# A minibinder on the exposed strands of a glycosyl transferase

The surface this binder covers on its target, a glycosyl transferase, is a stretch of exposed β-strands, rich in hydrophobic side chains and bordered by charged loops and helices. The 83-residue minibinder pairs its own strands with the target's and fits loops and a helix around them.

Target sequence: MSKISVIIPPYNVEKYVERTLRSLMAQTFKDFEVIIINDGSTDNTEKIIQEVLQNANFQWKLINQENQGVSAARNRGIIESKGGYVCFLDADDYYHPTFLEKMYNKAKEKNYDLVFCNFSYVDENGKTILEPKQSKK

Starting binder: MSIKKLISNGLIKKEKLLEILKEIEKEYKDKDGVVVGIIKLKGDESYKVEFIDEPLFVFDDDKSKKLTLEQVIEIVEKDIKKQ

A model of the two together, with the target as the first chain:
């Protein structure tokens, strides 16, 4: 049984979703499952997900549904999850390789129920902007 | 109220945590500098909350971003109602 469920709600993210999934393949923590609720994508999102996940090193489930919006997709992901902890990862974002390890280790350290972290942005060339920024102006 | 101030209080009752999360969502909807990392779906009557001050989550600068606070609020609300 996986310790963490990562919930991903893609919708028309063919440009981004491969990077998102590969960041999960690069995780130093291995005891997680990925639940992908494809919310009625009309581009190549589903095809790319299936191609990338062929060689996934984690348990995963891909569910296709009619478009219902990101909140509905995340809620369905919660219903499908079997992990004791959940994370929400939008299909155009990604994790640092130690994200899951640091989250799980911190949560177990003193039985934390909720752990936050900081974030960074990448520019159009993939270069990391190191300081946290306000969301889009 | 910043997430760091929330964390400095340590153990937080579910009702108080919910109040604080809703306040943060209302005031900082597009400006909050933190991301929810991990949450336990079934907690006790109180939540223990922590912050890792490392940029472990990467947003794409090409798109506007939404925080996941809405889903965390919903999880905590449902957990309160199960009492």
């Amino acid at each position: 049984m996986s310790k963490i469920s990562v919930i991903i709600p893609p919708y028309n993210v063919e440009k981004y979703v491969e990077r998102t999934l590969r960041s999960l393949m690069a995780q130093t923590f291995k005891d997680f499952e990925v639940i992908i609720i494809n919310d009625g994508s009309t581009d190549n999102t589903e095809k790319i997900i299936q191609e990338v996940l062929q060689n996934a090193n984690f348990q995963w489930k891909l569910i296709n549904q009619e478009n219902q919006g990101v909140s509905a997709a995340r809620n369905r992901g919660i219903i499908e999850s079997k992990g004791g902890y959940v994370c929400f990862l939008d299909a155009d974002d990604y994790y640092h390789p130690t994200f899951l390890e640091k989250m799980y280790n911190k949560a177990k350290e003193k039985n934390y129920d909720l752990v936050f972290c900081n974030f960074s942005y990448v520019d159009e060339n993939g270069k990391t902007i190191l300081e946290p920024k306000q969301s889009k102006k | 109220m910043s997430i760091k101030k929330l964390i400095s209080n340590g153990l937080i009752k579910k009702e108080k945590l919910l109040e604080i999360l809703k306040e943060i969502e209302k005031e900082y909807k597009d400006k909050d500098g933190v991301v929810v990392g991990i949450i336990k779906l079934k907690g006790d009557e109180s939540y223990k909350v922590e912050f890792i001050d490392e940029p472990l989550f990467v947003f794409d600068d090409d798109k506007s971003k939404k925080l996941t606070l809405e889903q965390v609020i919903e999880i905590v609300e449902k957990d309160i109602k199960k009492q």

All structures and effects described here are computed from models of the interface, not measured. Each mutant carries one edit to the binder and is compared with the running best, initially the starting design.

## 1. D60M

D60M is predicted to be a strongly affinity-reducing change. In a binder loop, D60 forms a salt bridge with target R19, lies against target Y16 and hydrogen-bonds through its backbone to target D93. The mutant cannot be placed reliably on the target. Methionine has no charge to offer the arginine, which may account for the loss.

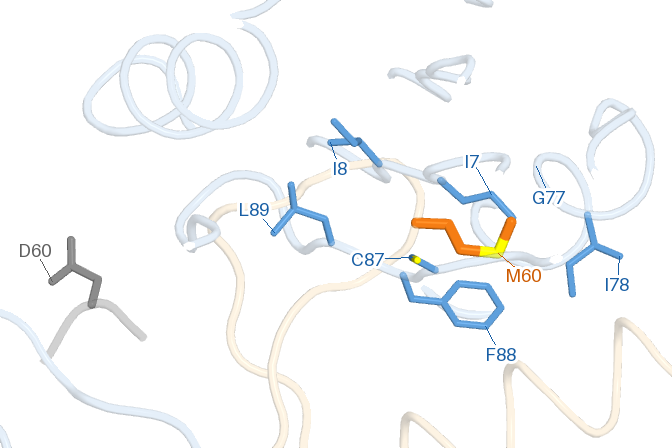
D60M laid onto the earlier design's pose, with the old side chain gray, the new one orange and target residues, including I78, C87, F88 and L89, blue. These views use one predicted model apiece and draw its polar contacts as dashes; some don't hold up in repeat predictions, and the text doesn't count them.

## 2. L56D

Modelled with the target, L56D appears to be a much weaker binder. The loop residue L56 nestles among target H96, F99, K102 and C117, with backbone hydrogen bonds to target H96 and N118. No dependable pose emerges with aspartate, probably because burying a carboxylate in this partly aromatic niche costs too much hydration.

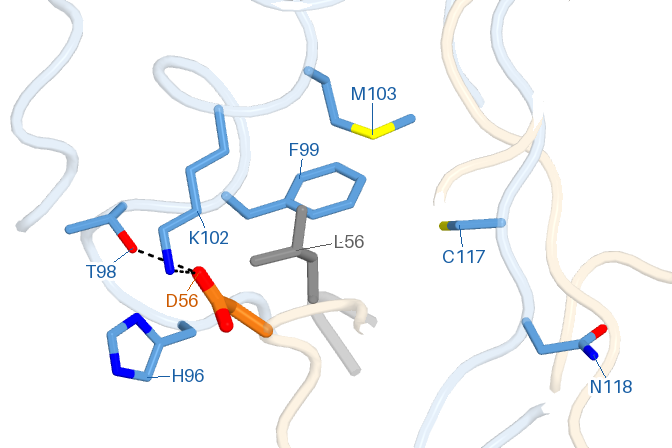
L56D with target H96, F99, K102 and C117.

## 3. K48Y

The binder bearing K48Y is expected to stick far less well than the running best. On the third binder strand, K48 lies along target K110 and Y112, hydrogen-bonds to the backbone of that K110, and pairs its own backbone with target D113 and L114. The mutant's position is uncertain. A rigid ring presumably cannot reproduce lysine's flexible reach.

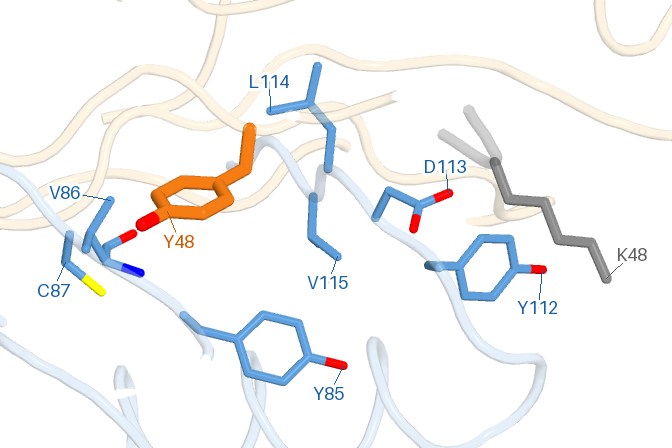
K48Y laid onto the earlier design's pose, with target Y112, D113 and L114.

## 4. K48D

In predicted binding, K48D is severely impaired, and the model again settles on no trustworthy arrangement. Aspartate is short and cannot donate lysine's hydrogen bond to the backbone of target K110. Together, the two substitutions suggest that this site needs a long, flexible chain with a positive tip.

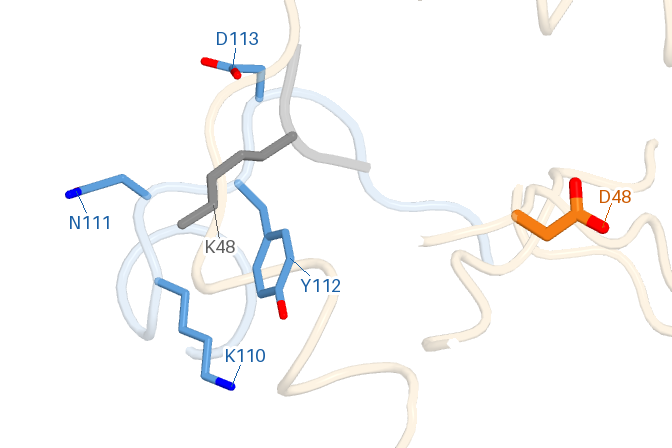
K48D laid onto the earlier design's pose, with target K110, N111, Y112 and D113.

## 5. E54R

Under E54R, computed affinity goes down sharply. The binder's loop residue E54 rests against target K102 in a salt bridge, while its backbone pairs with target N118. The mutant yields no reliable complex, plausibly because arginine turns an attraction to the lysine into a repulsion.

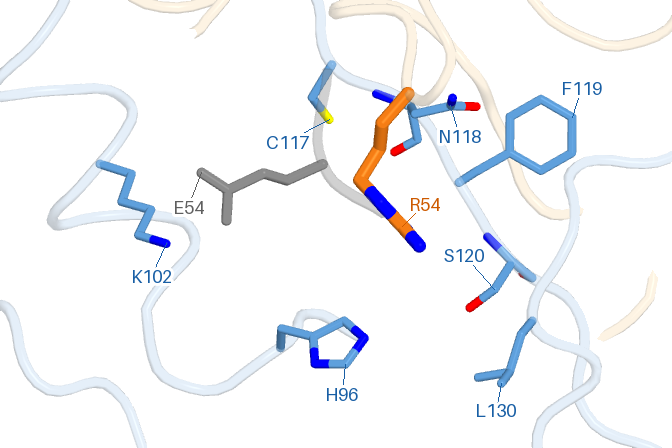
E54R laid onto the earlier design's pose, with target H96, K102 and N118.

## 6. L67E

L67E is predicted to be a strongly affinity-enhancing change, and the mutant becomes the running best. In the third binder helix, L67 has no lasting contact with the target. E67 makes a backbone hydrogen bond to target R74, and binder E74 gains a hydrogen bond to target S71. A polar residue may help seat the helix on this polar patch, even though it brings a negative charge near target D90.

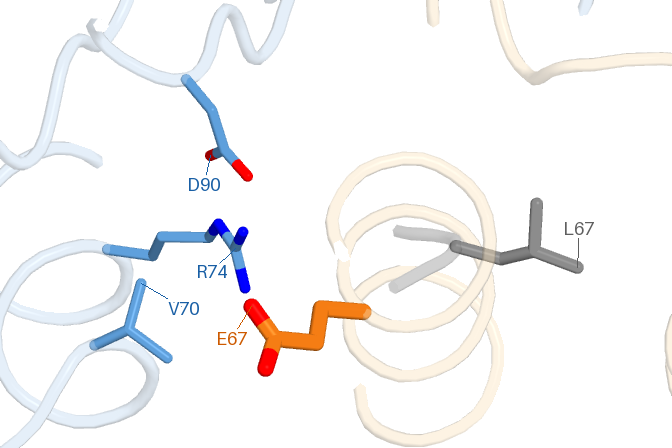
L67E with target V70, R74 and D90.

## 7. E54N

In the modelled complex, E54N seems a weaker binder. Asparagine keeps the backbone pairing with target N118 but loses both the salt bridge and the packing with target K102. Added hydrophobic contacts elsewhere do not compensate. The neutral residue costs less than arginine did, consistent with a preference for negative charge here.

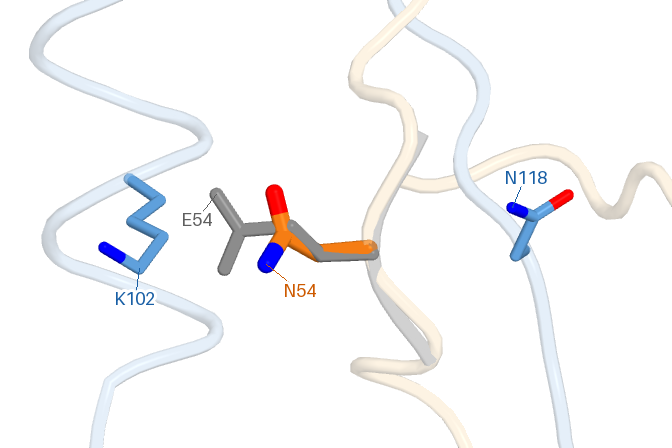
E54N with target K102 and N118.

## 8. D53Y

With D53Y, the binder is expected to hold the target less well than the running best. In the same binder loop, D53 hydrogen-bonds to target N118, which tyrosine only grazes. The bond from binder E74 to target S71 also disappears. Despite gains elsewhere, the ring seems a poor exchange for a short hydrogen-bond acceptor.

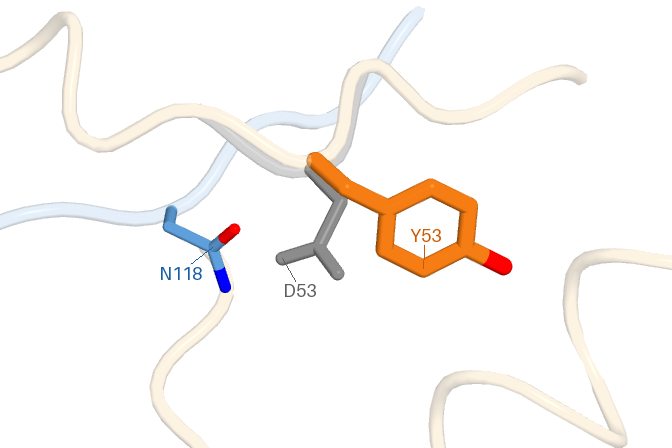
D53Y with target N118.

## 9. K42Q

Predicted binding is heavily impaired by K42Q. In the running best, the loop residue K42 leans on target D113 and forms a salt bridge with it. Glutamine is polar but neutral, and the mutant has no well-defined placement, suggesting that the charge itself matters.

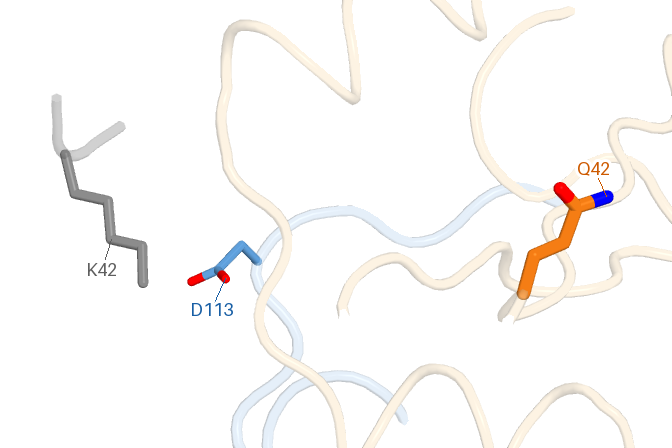
K42Q laid onto the earlier design's pose, with target D113.

## 10. I39M

Modelled affinity falls with I39M. On the second binder strand, I39 sits against target V86 and L114. Methionine keeps the backbone bond to target V86 and the contact with L114, but its side chain trades V86 for F88. Binder M1 gains contacts, while binder L21 leaves target F116. The β-branched isoleucine may hold this strand in a better fit.

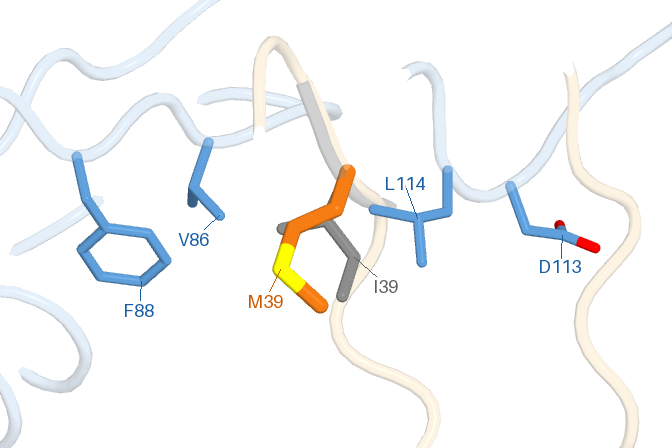
I39M with target V86, F88, D113 and L114.

## 11. L17Y

L17Y is computed to be an affinity-reducing change. From the second binder helix, L17 touches target L114, whereas tyrosine meets target F116. Binder L11 and I20 gain contacts, but binder V35 loses its packing on target C117 and binder Q71 on target R74. The larger ring probably disturbs the surrounding fit.

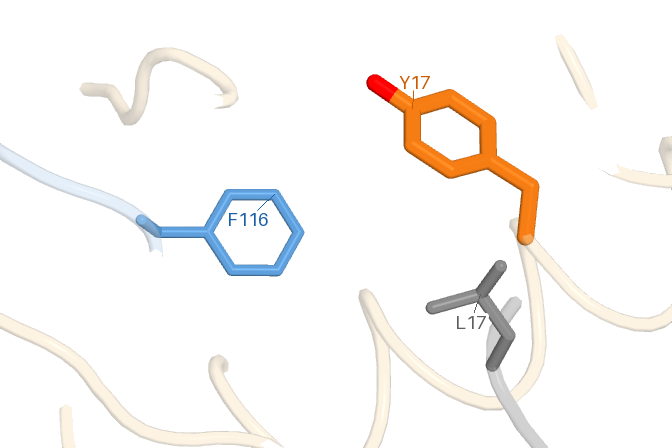
L17Y with target F116, the old binder laid onto the new pose.

## 12. G33I

The model presents G33I as a far weaker binder. G33, in a binder loop, only brushes target N118 and F119, and isoleucine likewise skims F119. Binder K42 loses its packing against target D113. These contacts hardly explain so large an effect; the loop may need a backbone shape that glycine adopts easily.

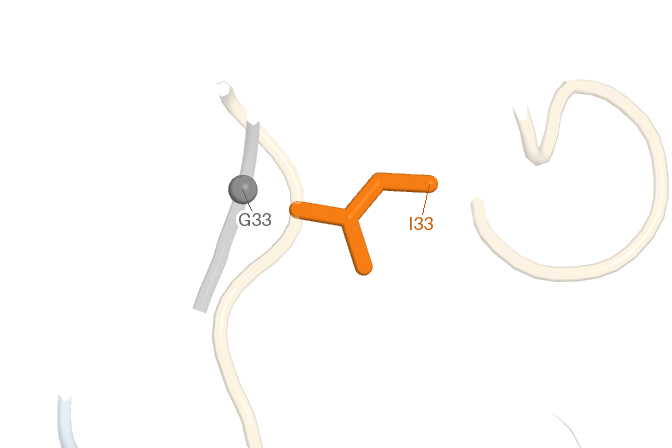
G33I, with no target residue close enough to be drawn.

## 13. E67I

The binder carrying E67I is predicted to stick worse than the running best. Like the original leucine, isoleucine finds no stable partner. The backbone bond to target R74 goes, as does the bond from binder E74 to target S71. Both hydrophobic residues thus lack the links seen with glutamate.

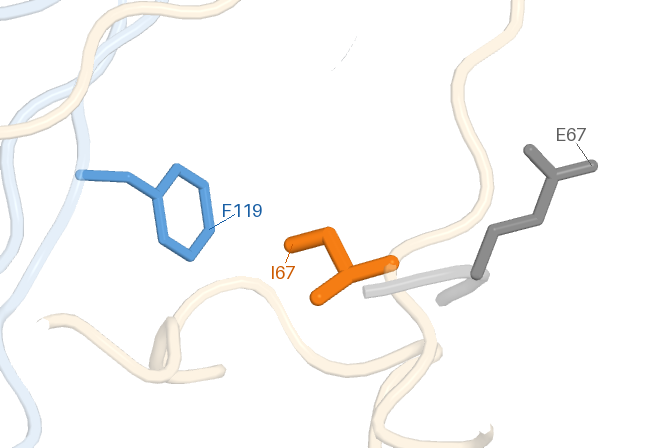
E67I with target F119, the old binder laid onto the new pose.

## 14. D62E

Binding is predicted to improve with D62E, which joins L67E in the running best. In the third binder helix, D62 by now rests on target Y121 and hydrogen-bonds to it. The longer glutamate only grazes target Y121, P132 and K133, so local contacts do not explain the gain. It may come from shifts elsewhere: binder N9 gains a hydrogen bond to target Y112, and binder I7 and V36 reach target F116 and L114 respectively, although other packing is lost.

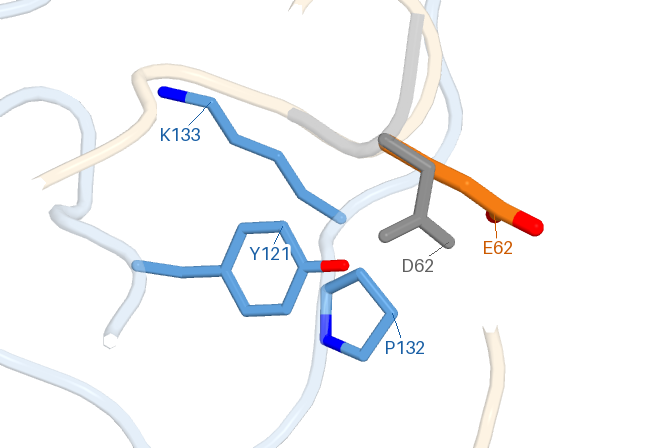
D62E with target Y121, P132 and K133.

## 15. V35T

Under V35T, computed affinity goes up, and the edit is carried forward. On the second binder strand, threonine preserves valine's backbone bond to target C117 and its packing on target C117 and F119. It offers the same branched shape with a hydroxyl added. No new contact appears, and binder Y47 leaves target L114, so the gain remains unexplained.

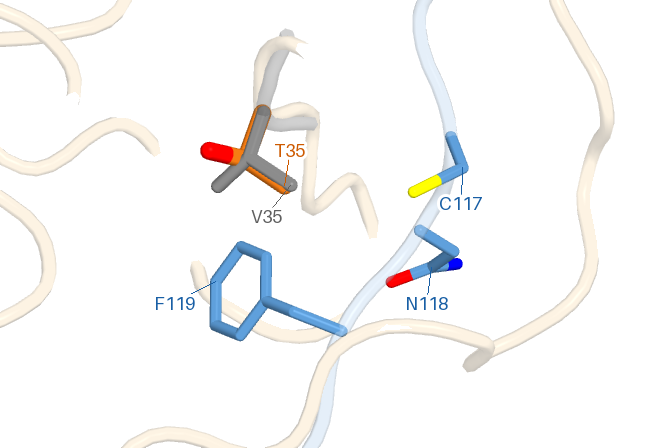
V35T with target C117, N118 and F119.

## 16. N9D

N9D is expected to be an affinity-reducing change. On the first binder strand, N9 lies against target Y112 and hydrogen-bonds to it. Aspartate keeps no steady contact, and binder I52 loses its backbone pairing with target N118. Since the two side chains are similar in size, the added charge or the missing amide donor is the likely cause.

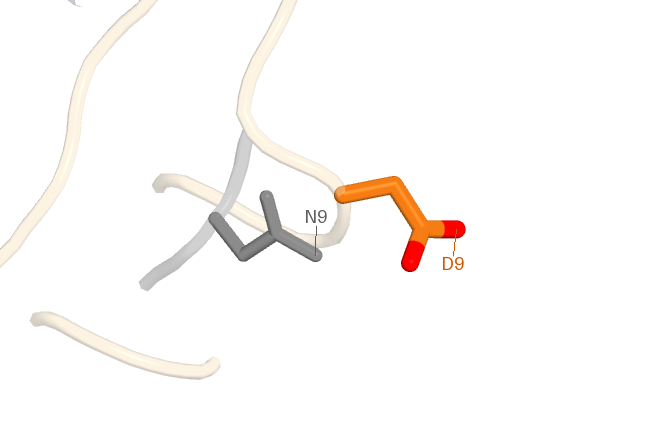
N9D, the old binder laid onto the new pose, with no target residue close enough to be drawn.

## 17. V49T

Modelled in the complex, V49T looks a much weaker binder. On the third binder strand, V49 contacts target F116; threonine touches both F116 and L114. However, binder I7, N9 and L17 lose their respective links to target F116, Y112 and L114. The swap that helps at binder position 35 here probably puts a hydroxyl into a hydrophobic cluster.

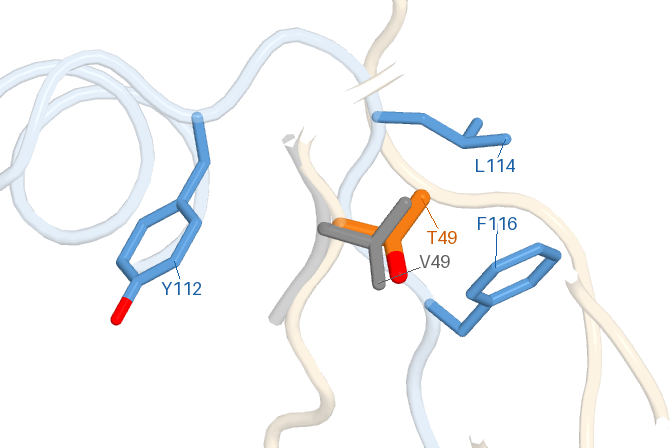
V49T with target Y112, L114 and F116.

## 18. K40R

The binder bearing K40R is predicted to stick about as well as the running best, and the edit is not kept. Arginine retains this loop position's packing on target Y85 and D113 and its backbone bond to D113. It adds a salt bridge to target D113 and a hydrogen bond to the backbone of target N111, while binder V72 leaves target F88. Extra polar contacts need not bring a net gain.

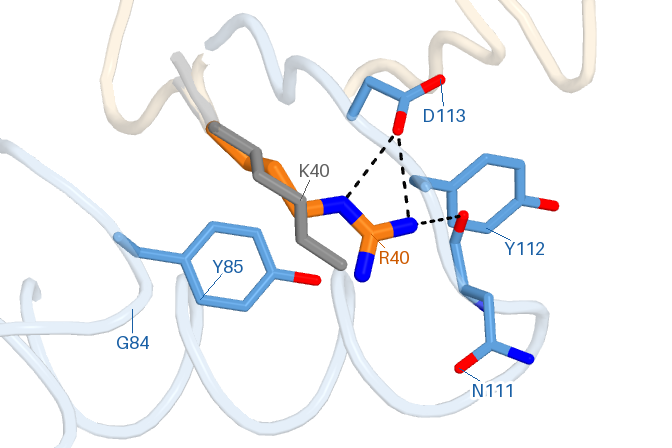
K40R with target Y85, N111 and D113.

## What the target asks of a binder

The best design combines V35T, D62E and L67E, and is predicted to bind far better than the start.

Final binder: MSIKKLISNGLIKKEKLLEILKEIEKEYKDKDGVTVGIIKLKGDESYKVEFIDEPLFVFDDEKSKKETLEQVIEIVEKDIKKQ

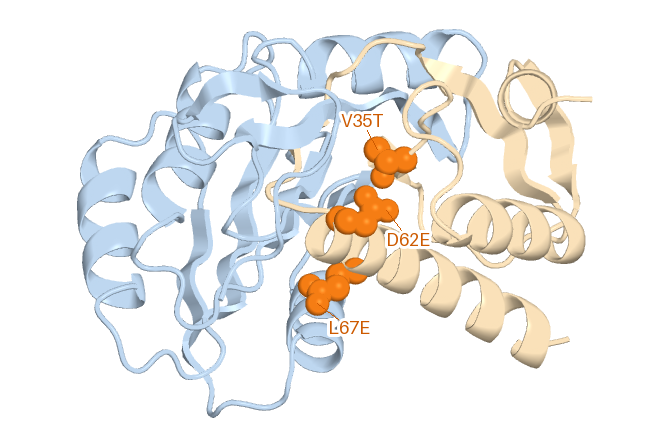
The whole final complex, target pale blue and binder pale orange, with side chains that differ from the start as orange spheres.

The predictions favor a binder that pairs its backbone with the target's exposed strands, at V86 and from L114 to V122, and covers them with well-fitted hydrophobic side chains. Binder L17, I39 and V49 suit the patch around target L114 and F116, and binder L56 suits the niche at target F99.

Around this core, the models favor complementary charges: binder E54 for target K102, binder D60 for target R19 and binder K42 for target D113. Binder K48, D53 and N9 supply hydrogen bonds that their tested replacements do not preserve. Glutamate is preferred at binder position 67 beside target R74 and, for less clear reasons, so are glutamate at 62 and threonine at 35. Position 40 accepts lysine or arginine.

The predictions argue against neutralizing or reversing those charge pairs, putting polar groups into the hydrophobic core, introducing tyrosine at binder positions 17, 48 or 53, and giving binder G33 a bulky side chain.